# Reading a minibinder interface swap by swap

How does a small helical protein recognize a surface where charged and oily side chains lie side by side? Covering nonpolar atoms is generally favorable, but taking water away from a charged group is costly unless a suitable partner replaces it. The target here, a tetratricopeptide repeat-containing protein, poses this problem at a mostly helical site that mixes acidic residues and a lysine with tyrosines, alanines and larger hydrophobic groups.

Target sequence: MKNIDKYLFQALDNYPYSLEETTEALDYALSYDAKNVTALCLYARIEAEQLYNYDAAKNYFEEALAINMEAVAVYPHYIDTLLLNEDYDEASKLIDFALTVKGINKMAILLKKVHLLERQLKLKEALKLIKEVKLVVYNNDTYDLEETQKRLEAKKELLKPKKKSKDKKSEKKDKKSKKKND

Starting minibinder, 67 residues: SEEKIEFMRSYIRNARETAKELFAKADEILAESGDRPLADWFRKVARNLIKRADRLEEALLRELAAA

The two are predicted to dock like this:
Amino acid sequence: MKNIDKYLFQALDNYPYSLEETTEALDYALSYDAKNVTALCLYARIEAEQLYNYDAAKNYFEEALAINMEAVAVYPHYIDTLLLNEDYDEASKLIDFALTVKGINKMAILLKKVHLLERQLKLKEALKLIKEVKLVVYNNDTYDLEETQKRLEAKKELLKPKKKSKDKKSEKKDKKSKKKND
Amino acid sequence: SEEKIEFMRSYIRNARETAKELFAKADEILAESGDRPLADWFRKVARNLIKRADRLEEALLRELAAA
Repeated sequence: MKNIDKYLFQALDNYPYSLEETTEALDYALSYDAKNVTALCLYARIEAEQLYNYDAAKNYFEEALAINMEAVAVYPHYIDTLLLNEDYDEASKLIDFALTVKGINKMAILLKKVHLLERQLKLKEALKLIKEVKLVVYNNDTYDLEETQKRLEAKKELLKPKKKSKDKKSEKKDKKSKKKND
Repeated sequence: SEEKIEFMRSYIRNARETAKELFAKADEILAESGDRPLADWFRKVARNLIKRADRLEEALLRELAAA
């Protein structure tokens, strides 16, 4: 086993249980190969998920993709980071690009698009997309898809106009204020 | 420690080499397709990598001065 493989396995084994041991192992891996996409991706995940340094995380993800744009494992994590930081326009562009990448897990990326649409309260579009994903799923283990669809339908029902116009105006104002704060 | 110092030197050297390759990729993109937005993206990534290498080099120099 190559020395770099040893350090990568140590980093993956310790994440997220020991951040210090994980970063030490990643530092060793990058000292041997600064172009190690797996190590860069894990560093980006640490910055976003543990340290909430989204700008630093984006830099590591961009570095990884600049080295290898066909590193399919990077895209779901990069998209998650953009969603966490509420960078929805950038997430939409990255999702569209990821769907063109050779070897990409299209279902996983489309599920990221469903979550993006949900966060934007574009519930009709999210429901249309999740139904399309269900049509192309090869196996029948669709529990997460069904739970997501149920959640989207419930949110859509809550947003339907009410009979009283006064309640409708108040509800619309509240939703607009919450969306602005996102 | 001497191991930490050599580790930092290796990372700095390798990071700067990678940045040079990314700048060369940007030049290649401009020559082959004229895609300036993509070439500019590679240059941005290369500059950020150089900045990280420079920050680590400053830390290395401080460590050497303290020894």

All structures and binding outcomes here are computed, and none has been measured experimentally.

Two binder helices face the site. On helix 1, F7 rests against target D27, Y28 and S31, while Y11, N14 and L22 meet target L30, A34 and A66, respectively. Binder E21 forms a salt bridge with target K35.

On helix 2, W41, F42 and V45 gather around target A66. Binder K44 pairs with target E62, N48 hydrogen-bonds to target N59, L49 lies against target E63, and R52 reaches target Y60 and E63.

Each mutant is built from and compared with the template, meaning the best design so far. The starting design is the first template.

## N14R + E21D

Problem: What happens when helix 1 trades an asparagine for a long, positive arginine and shortens a glutamate to aspartate?

Solution: The mutant is a poorer predicted binder and is set aside. In the template, N14 and E21 engage the target's loop residues A34 and K35. Arginine may be unwelcome near that lysine, and aspartate may fall short of the salt bridge. The mutant has no reliable modeled placement, however, and the two swaps cannot be judged separately.

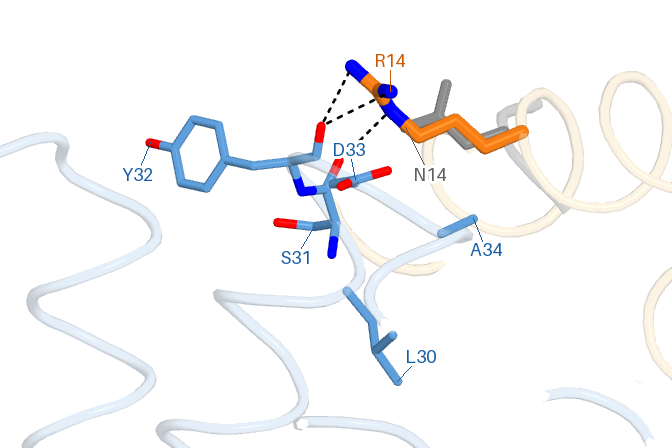
N14R beside target L30, S31, Y32, D33 and A34, with the old side chain gray, the new one orange and target residues blue. Dashes in these pictures mark polar contacts in a single prediction; the description keeps to bonds found in a majority of the models.

## E21V + V45F

Problem: How does the binder fare with more hydrophobic surface, from a valine on helix 1 and a phenylalanine on helix 2?

Solution: This pair makes a poorer predicted binder, so the template stays. Valine cannot reproduce the salt bridge from E21 to target K35, and a phenyl ring may be too bulky where V45 fits against target E62 and A66. Either swap could be responsible, and the new contacts are uncertain.

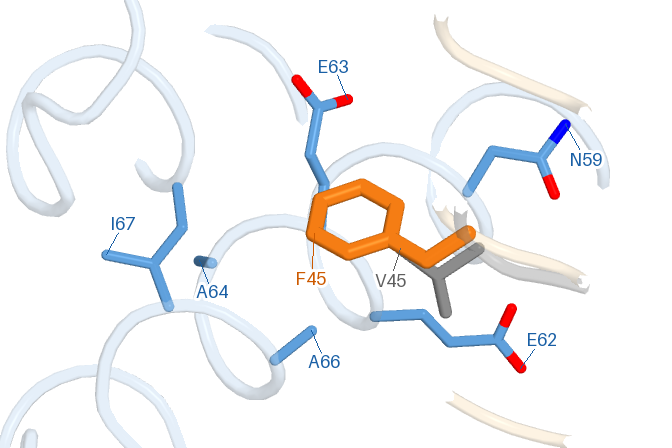
V45F, laid onto the template's pose, near target N59, E62, E63, A66 and I67.

## Y11F

Problem: What follows from removing just the hydroxyl of a helix 1 tyrosine?

Solution: Y11F is a poorer predicted binder, and tyrosine is retained. Binder Y11 leans on target L30, which phenylalanine should also be able to do, yet the mutant finds no convincing orientation. The hydroxyl may suit the polar surroundings, but the known contact does not explain the result.

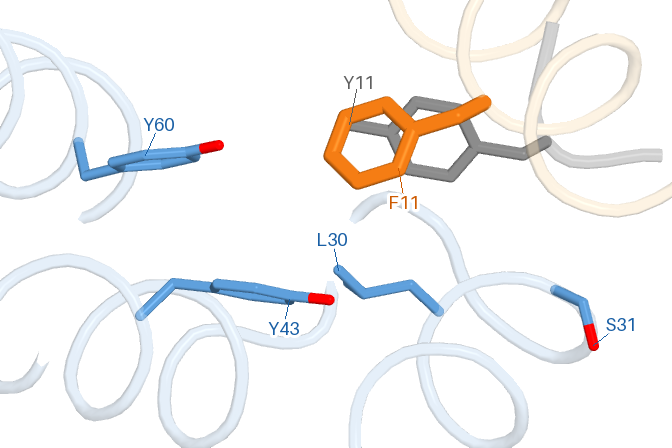
Y11F with target L30, S31, Y43 and Y60.

## R52E

Problem: What does reversing a charge on helix 2, from arginine to glutamate, do?

Solution: The reversal gives a poorer predicted binder and is dropped. Binder R52 lies against target Y60 and forms a salt bridge with target E63. Glutamate would bring like charges together, a plausible cause, although the mutant's geometry is unresolved.

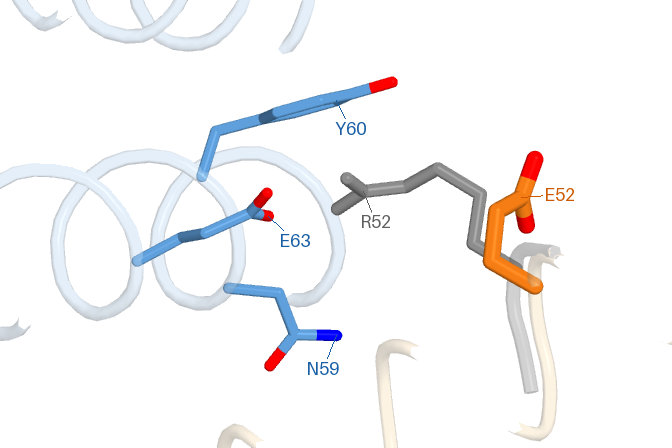
R52E, overlaid on the template's pose, with target N59, Y60 and E63.

## S10N

Problem: Does it matter if a helix 1 serine becomes the somewhat larger, still polar asparagine?

Solution: It does: S10N is a better predicted binder and becomes the template. Both the old and new side chains only graze target S31. An amide reaches farther than a hydroxyl and offers more ways to hydrogen-bond, but no such bond appears, so the contacts leave the gain unexplained.

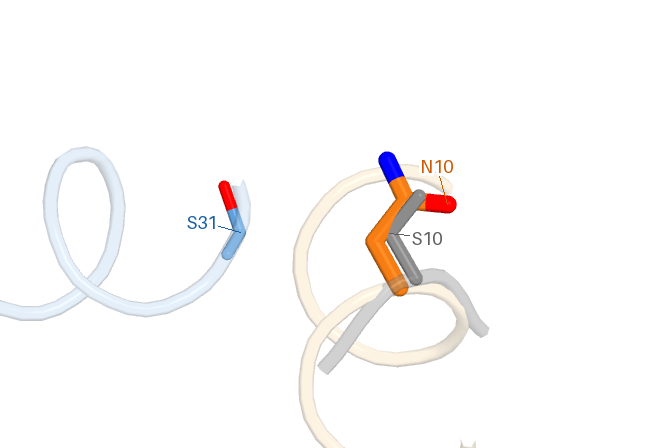
S10N next to target S31.

## R52K

Problem: What if binder position 52 keeps its positive charge but carries it on lysine?

Solution: The result is a poorer predicted binder, so arginine stays. Lysine preserves the salt bridge to target E63 but gives up the packing against Y60, and binder N48 loses its hydrogen bond to target N59. Charge alone seems insufficient. Arginine's flat guanidinium group probably suits a spot where an aromatic ring adjoins a carboxylate.

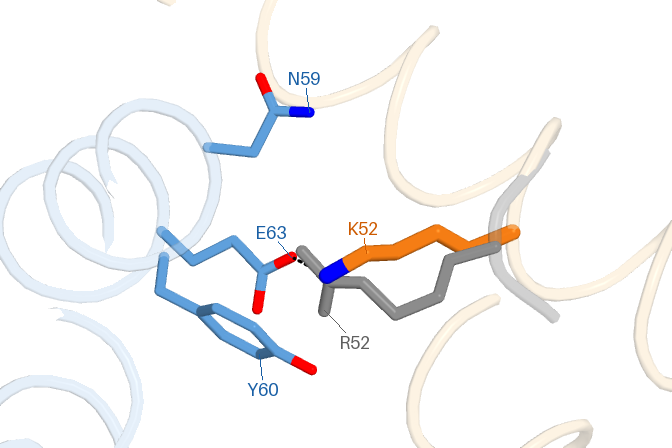
R52K among target N59, Y60 and E63.

## F7W + K44L

Problem: What comes of enlarging an aromatic ring on helix 1 while replacing a helix 2 lysine with leucine?

Solution: Together they yield a far poorer predicted binder, and neither is kept. In the template, F7 sits against target Y28 and S31, and K44 pairs with target E62. Tryptophan may crowd the first spot, while leucine offers no charge to the second. With no trustworthy model of the new interface and no single swap to compare, the blame cannot be divided.

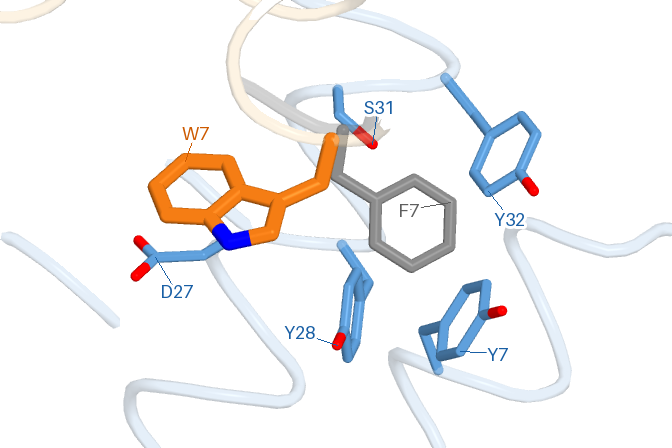
F7W near target Y7, D27, Y28, S31 and Y32.

## V45R

Problem: How does a long, positive arginine compare with the compact valine at this helix 2 position?

Solution: V45R is a far poorer predicted binder, leaving the template unchanged. Binder V45 nestles against target E62 and A66. The nearby acids might seem to invite arginine, but the mutant settles into no clear arrangement. The likely reading is that space is tight, which would also fit the earlier mutant containing V45F.

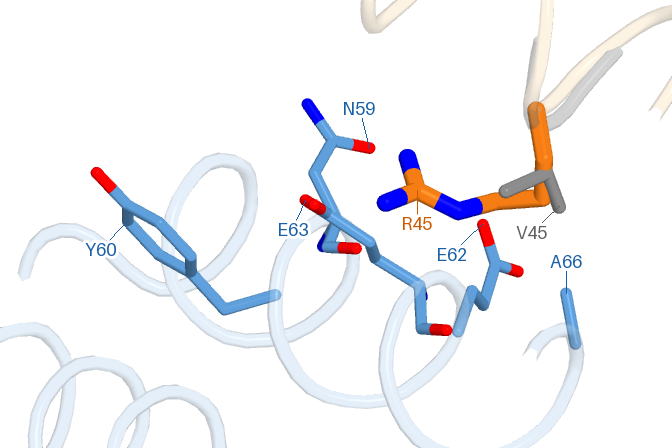
V45R, placed on the template's pose, with target N59, Y60, E62, E63 and A66.

## R52I

Problem: What happens when binder position 52 takes a branched, uncharged isoleucine?

Solution: A far poorer predicted binder results, and R52 again remains. Isoleucine cannot form the salt bridge to target E63 and may be too short to reach Y60, though its actual placement is uncertain. Taken with the glutamate and lysine mutants, this suggests that the position depends on charge and packing together.

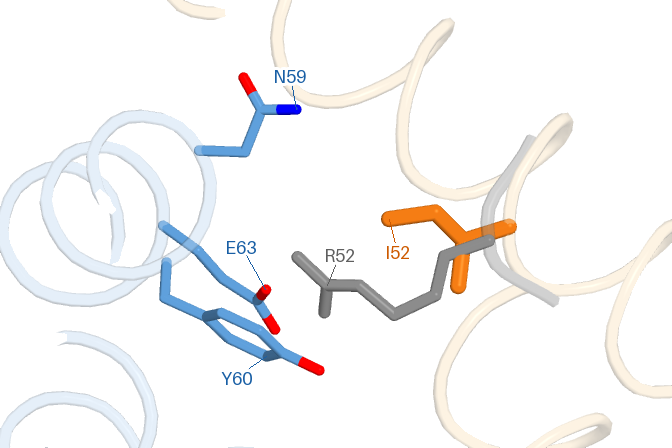
R52I, superimposed on the template's pose, beside target N59, Y60 and E63.

## W41R

Problem: What is the effect of exchanging one large side chain for another on helix 2, tryptophan for arginine?

Solution: This mutant is a far poorer predicted binder and goes no further. Binder W41 spreads across target E62, L65, A66 and M69, a largely nonpolar patch. Arginine could in principle pair with E62, but no dependable complex emerges. It probably cannot cover the patch as the broad indole ring does.

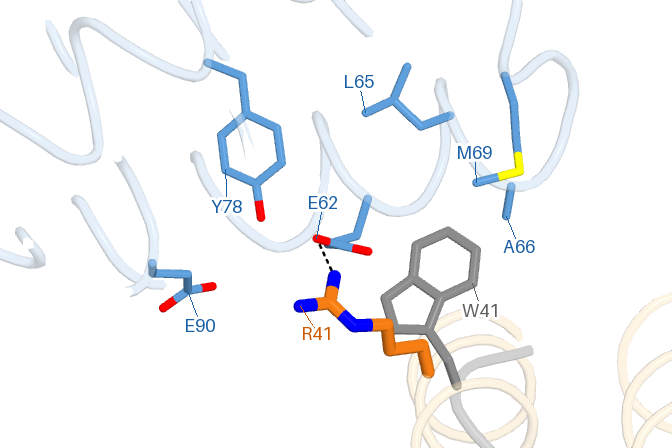
W41R with target E62, L65, A66, M69, Y78 and E90.

## E21W

Problem: How does the design respond when a helix 1 glutamate becomes a bulky tryptophan?

Solution: E21W is about as good a predicted binder as the template, which keeps its glutamate. The salt bridge to target K35 disappears, and the ring instead lies against K35 and I67. Lysine has a hydrocarbon stem as well as a charged tip, so the new packing may roughly repay the lost ion pair.

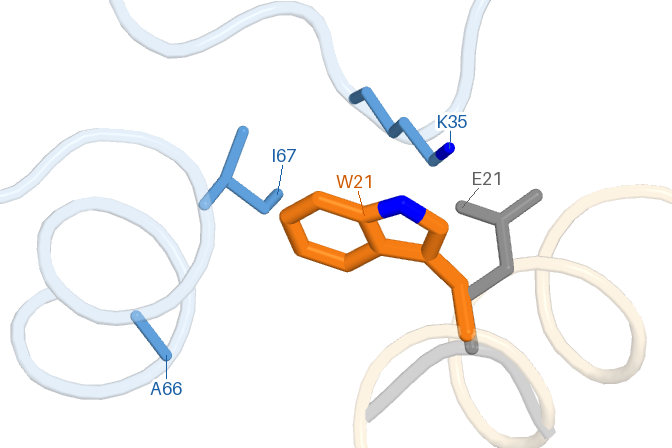
E21W beside target K35, A66 and I67.

## T18L + L49V

Problem: What if a helix 1 threonine grows into leucine while a helix 2 leucine shrinks to valine?

Solution: The combination is a better predicted binder, and both swaps join S10N in the template. Where T18 only brushes target K35, L18 fits against K35, E63 and I67. Binder V49 keeps the contact that leucine makes with target E63. Elsewhere, binder Y11 picks up a contact with target S31 as F7 loses one. The wider nonpolar reach of L18 is an attractive explanation, but neither swap is tested alone, so the credit belongs to the pair.

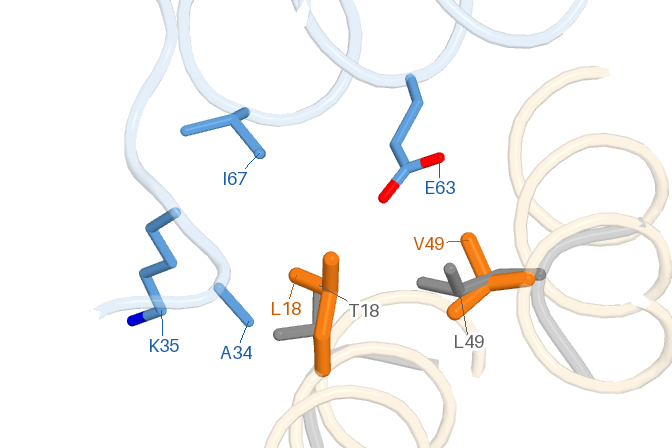
T18L + L49V with target A34, K35, E63 and I67.

## W41A + K44S

Problem: What results from trimming two long helix 2 side chains, about a turn apart, to alanine and serine?

Solution: Trimming both produces a far poorer predicted binder, so the template stands. Alanine has little with which to replace the tryptophan's coverage of target E62, L65, A66 and M69, and serine cannot supply the lysine's salt bridge to E62. Either loss could matter, and the mutant cannot be placed with confidence.

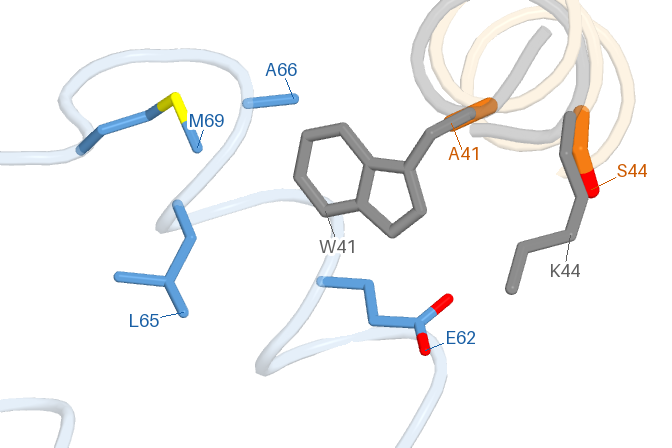
W41A + K44S near target E62, L65, A66 and M69.

## W41A

Problem: What does the alanine swap do alone, with binder K44 left in place?

Solution: By itself, W41A is also a far poorer predicted binder and is discarded. Its binding geometry is undefined even though the lysine is available to target E62. Removing the indole is thus enough for a large predicted loss, presumably because the patch around target L65, A66 and M69 goes uncovered. Whether K44S has a cost of its own remains open.

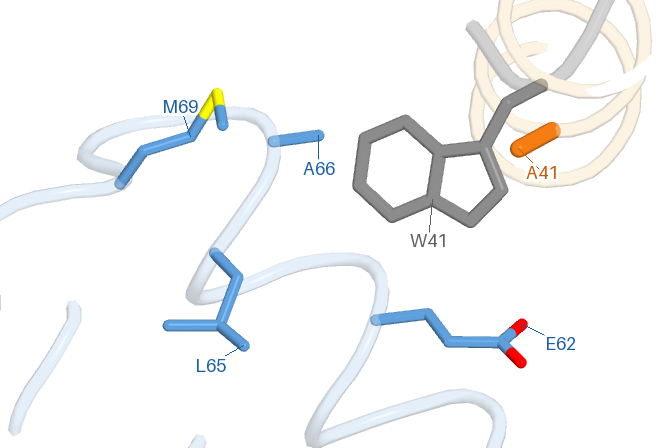
W41A with target E62, L65, A66 and M69.

## L56M

Problem: What changes when a leucine farther along helix 2 becomes the unbranched, more flexible methionine?

Solution: L56M is a far better predicted binder and takes over as the template. Binder L56 has no consistent contact with the target, whereas M56 rests against target D27, perhaps thanks to its longer reach. Other contacts shift too: binder L18 now meets target A34, binder W41 gains a hydrogen bond to target E62, and binder L22 leaves target A66. The gain may therefore reflect a resettling of both helices as well as the new local contact.

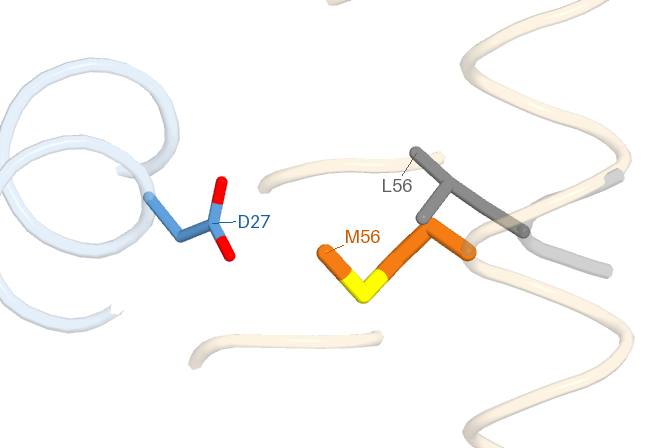
L56M next to target D27.

## The resulting design

The best design overall carries S10N + T18L + L49V + L56M and is a far better predicted binder than the start.

Final sequence: SEEKIEFMRNYIRNARELAKELFAKADEILAESGDRPLADWFRKVARNVIKRADRMEEALLRELAAA

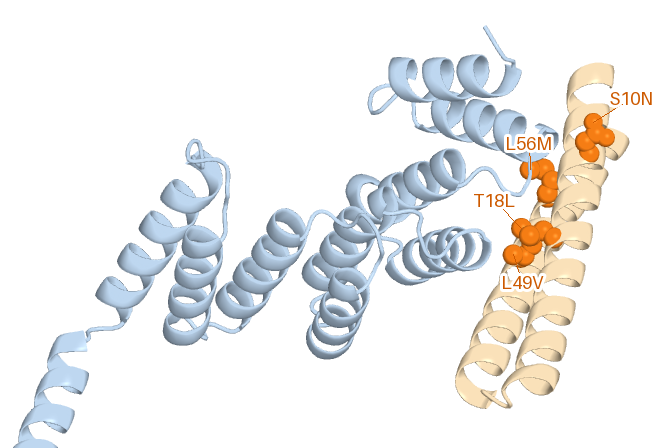
The whole final complex, with the target pale blue, the binder pale orange and the side chains that differ from the start as orange spheres.

## What this target wants from a binder

The predictions favor a helix 2 built around W41 and R52. Tryptophan supplies a broad ring for target L65, A66 and M69, plus a hydrogen bond to E62. Arginine serves both target Y60 and E63. Between them, the favored design has compact valines at 45 and 49, a lysine at 44 for target E62 and an amide at 48 for target N59. At binder position 56, flexible methionine is preferred to leucine and reaches target D27.

On helix 1, the models favor tyrosine at 11, against target D27, L30 and S31, and asparagine at 10, beside S31. Leucine at 18, introduced together with V49, spans target A34, K35, E63 and I67. Binder F7 adds aromatic packing around target Y28, and binder N14 hydrogen-bonds to the backbone of target S31. Position 21 can meet target K35 with either glutamate's charge or tryptophan's surface.

The predictions argue against shrinking or charging binder W41, replacing R52 even with lysine, putting arginine at 45, or removing the Y11 hydroxyl. They also disfavor N14R + E21D, E21V + V45F and F7W + K44L, though those warnings apply only to the pairs.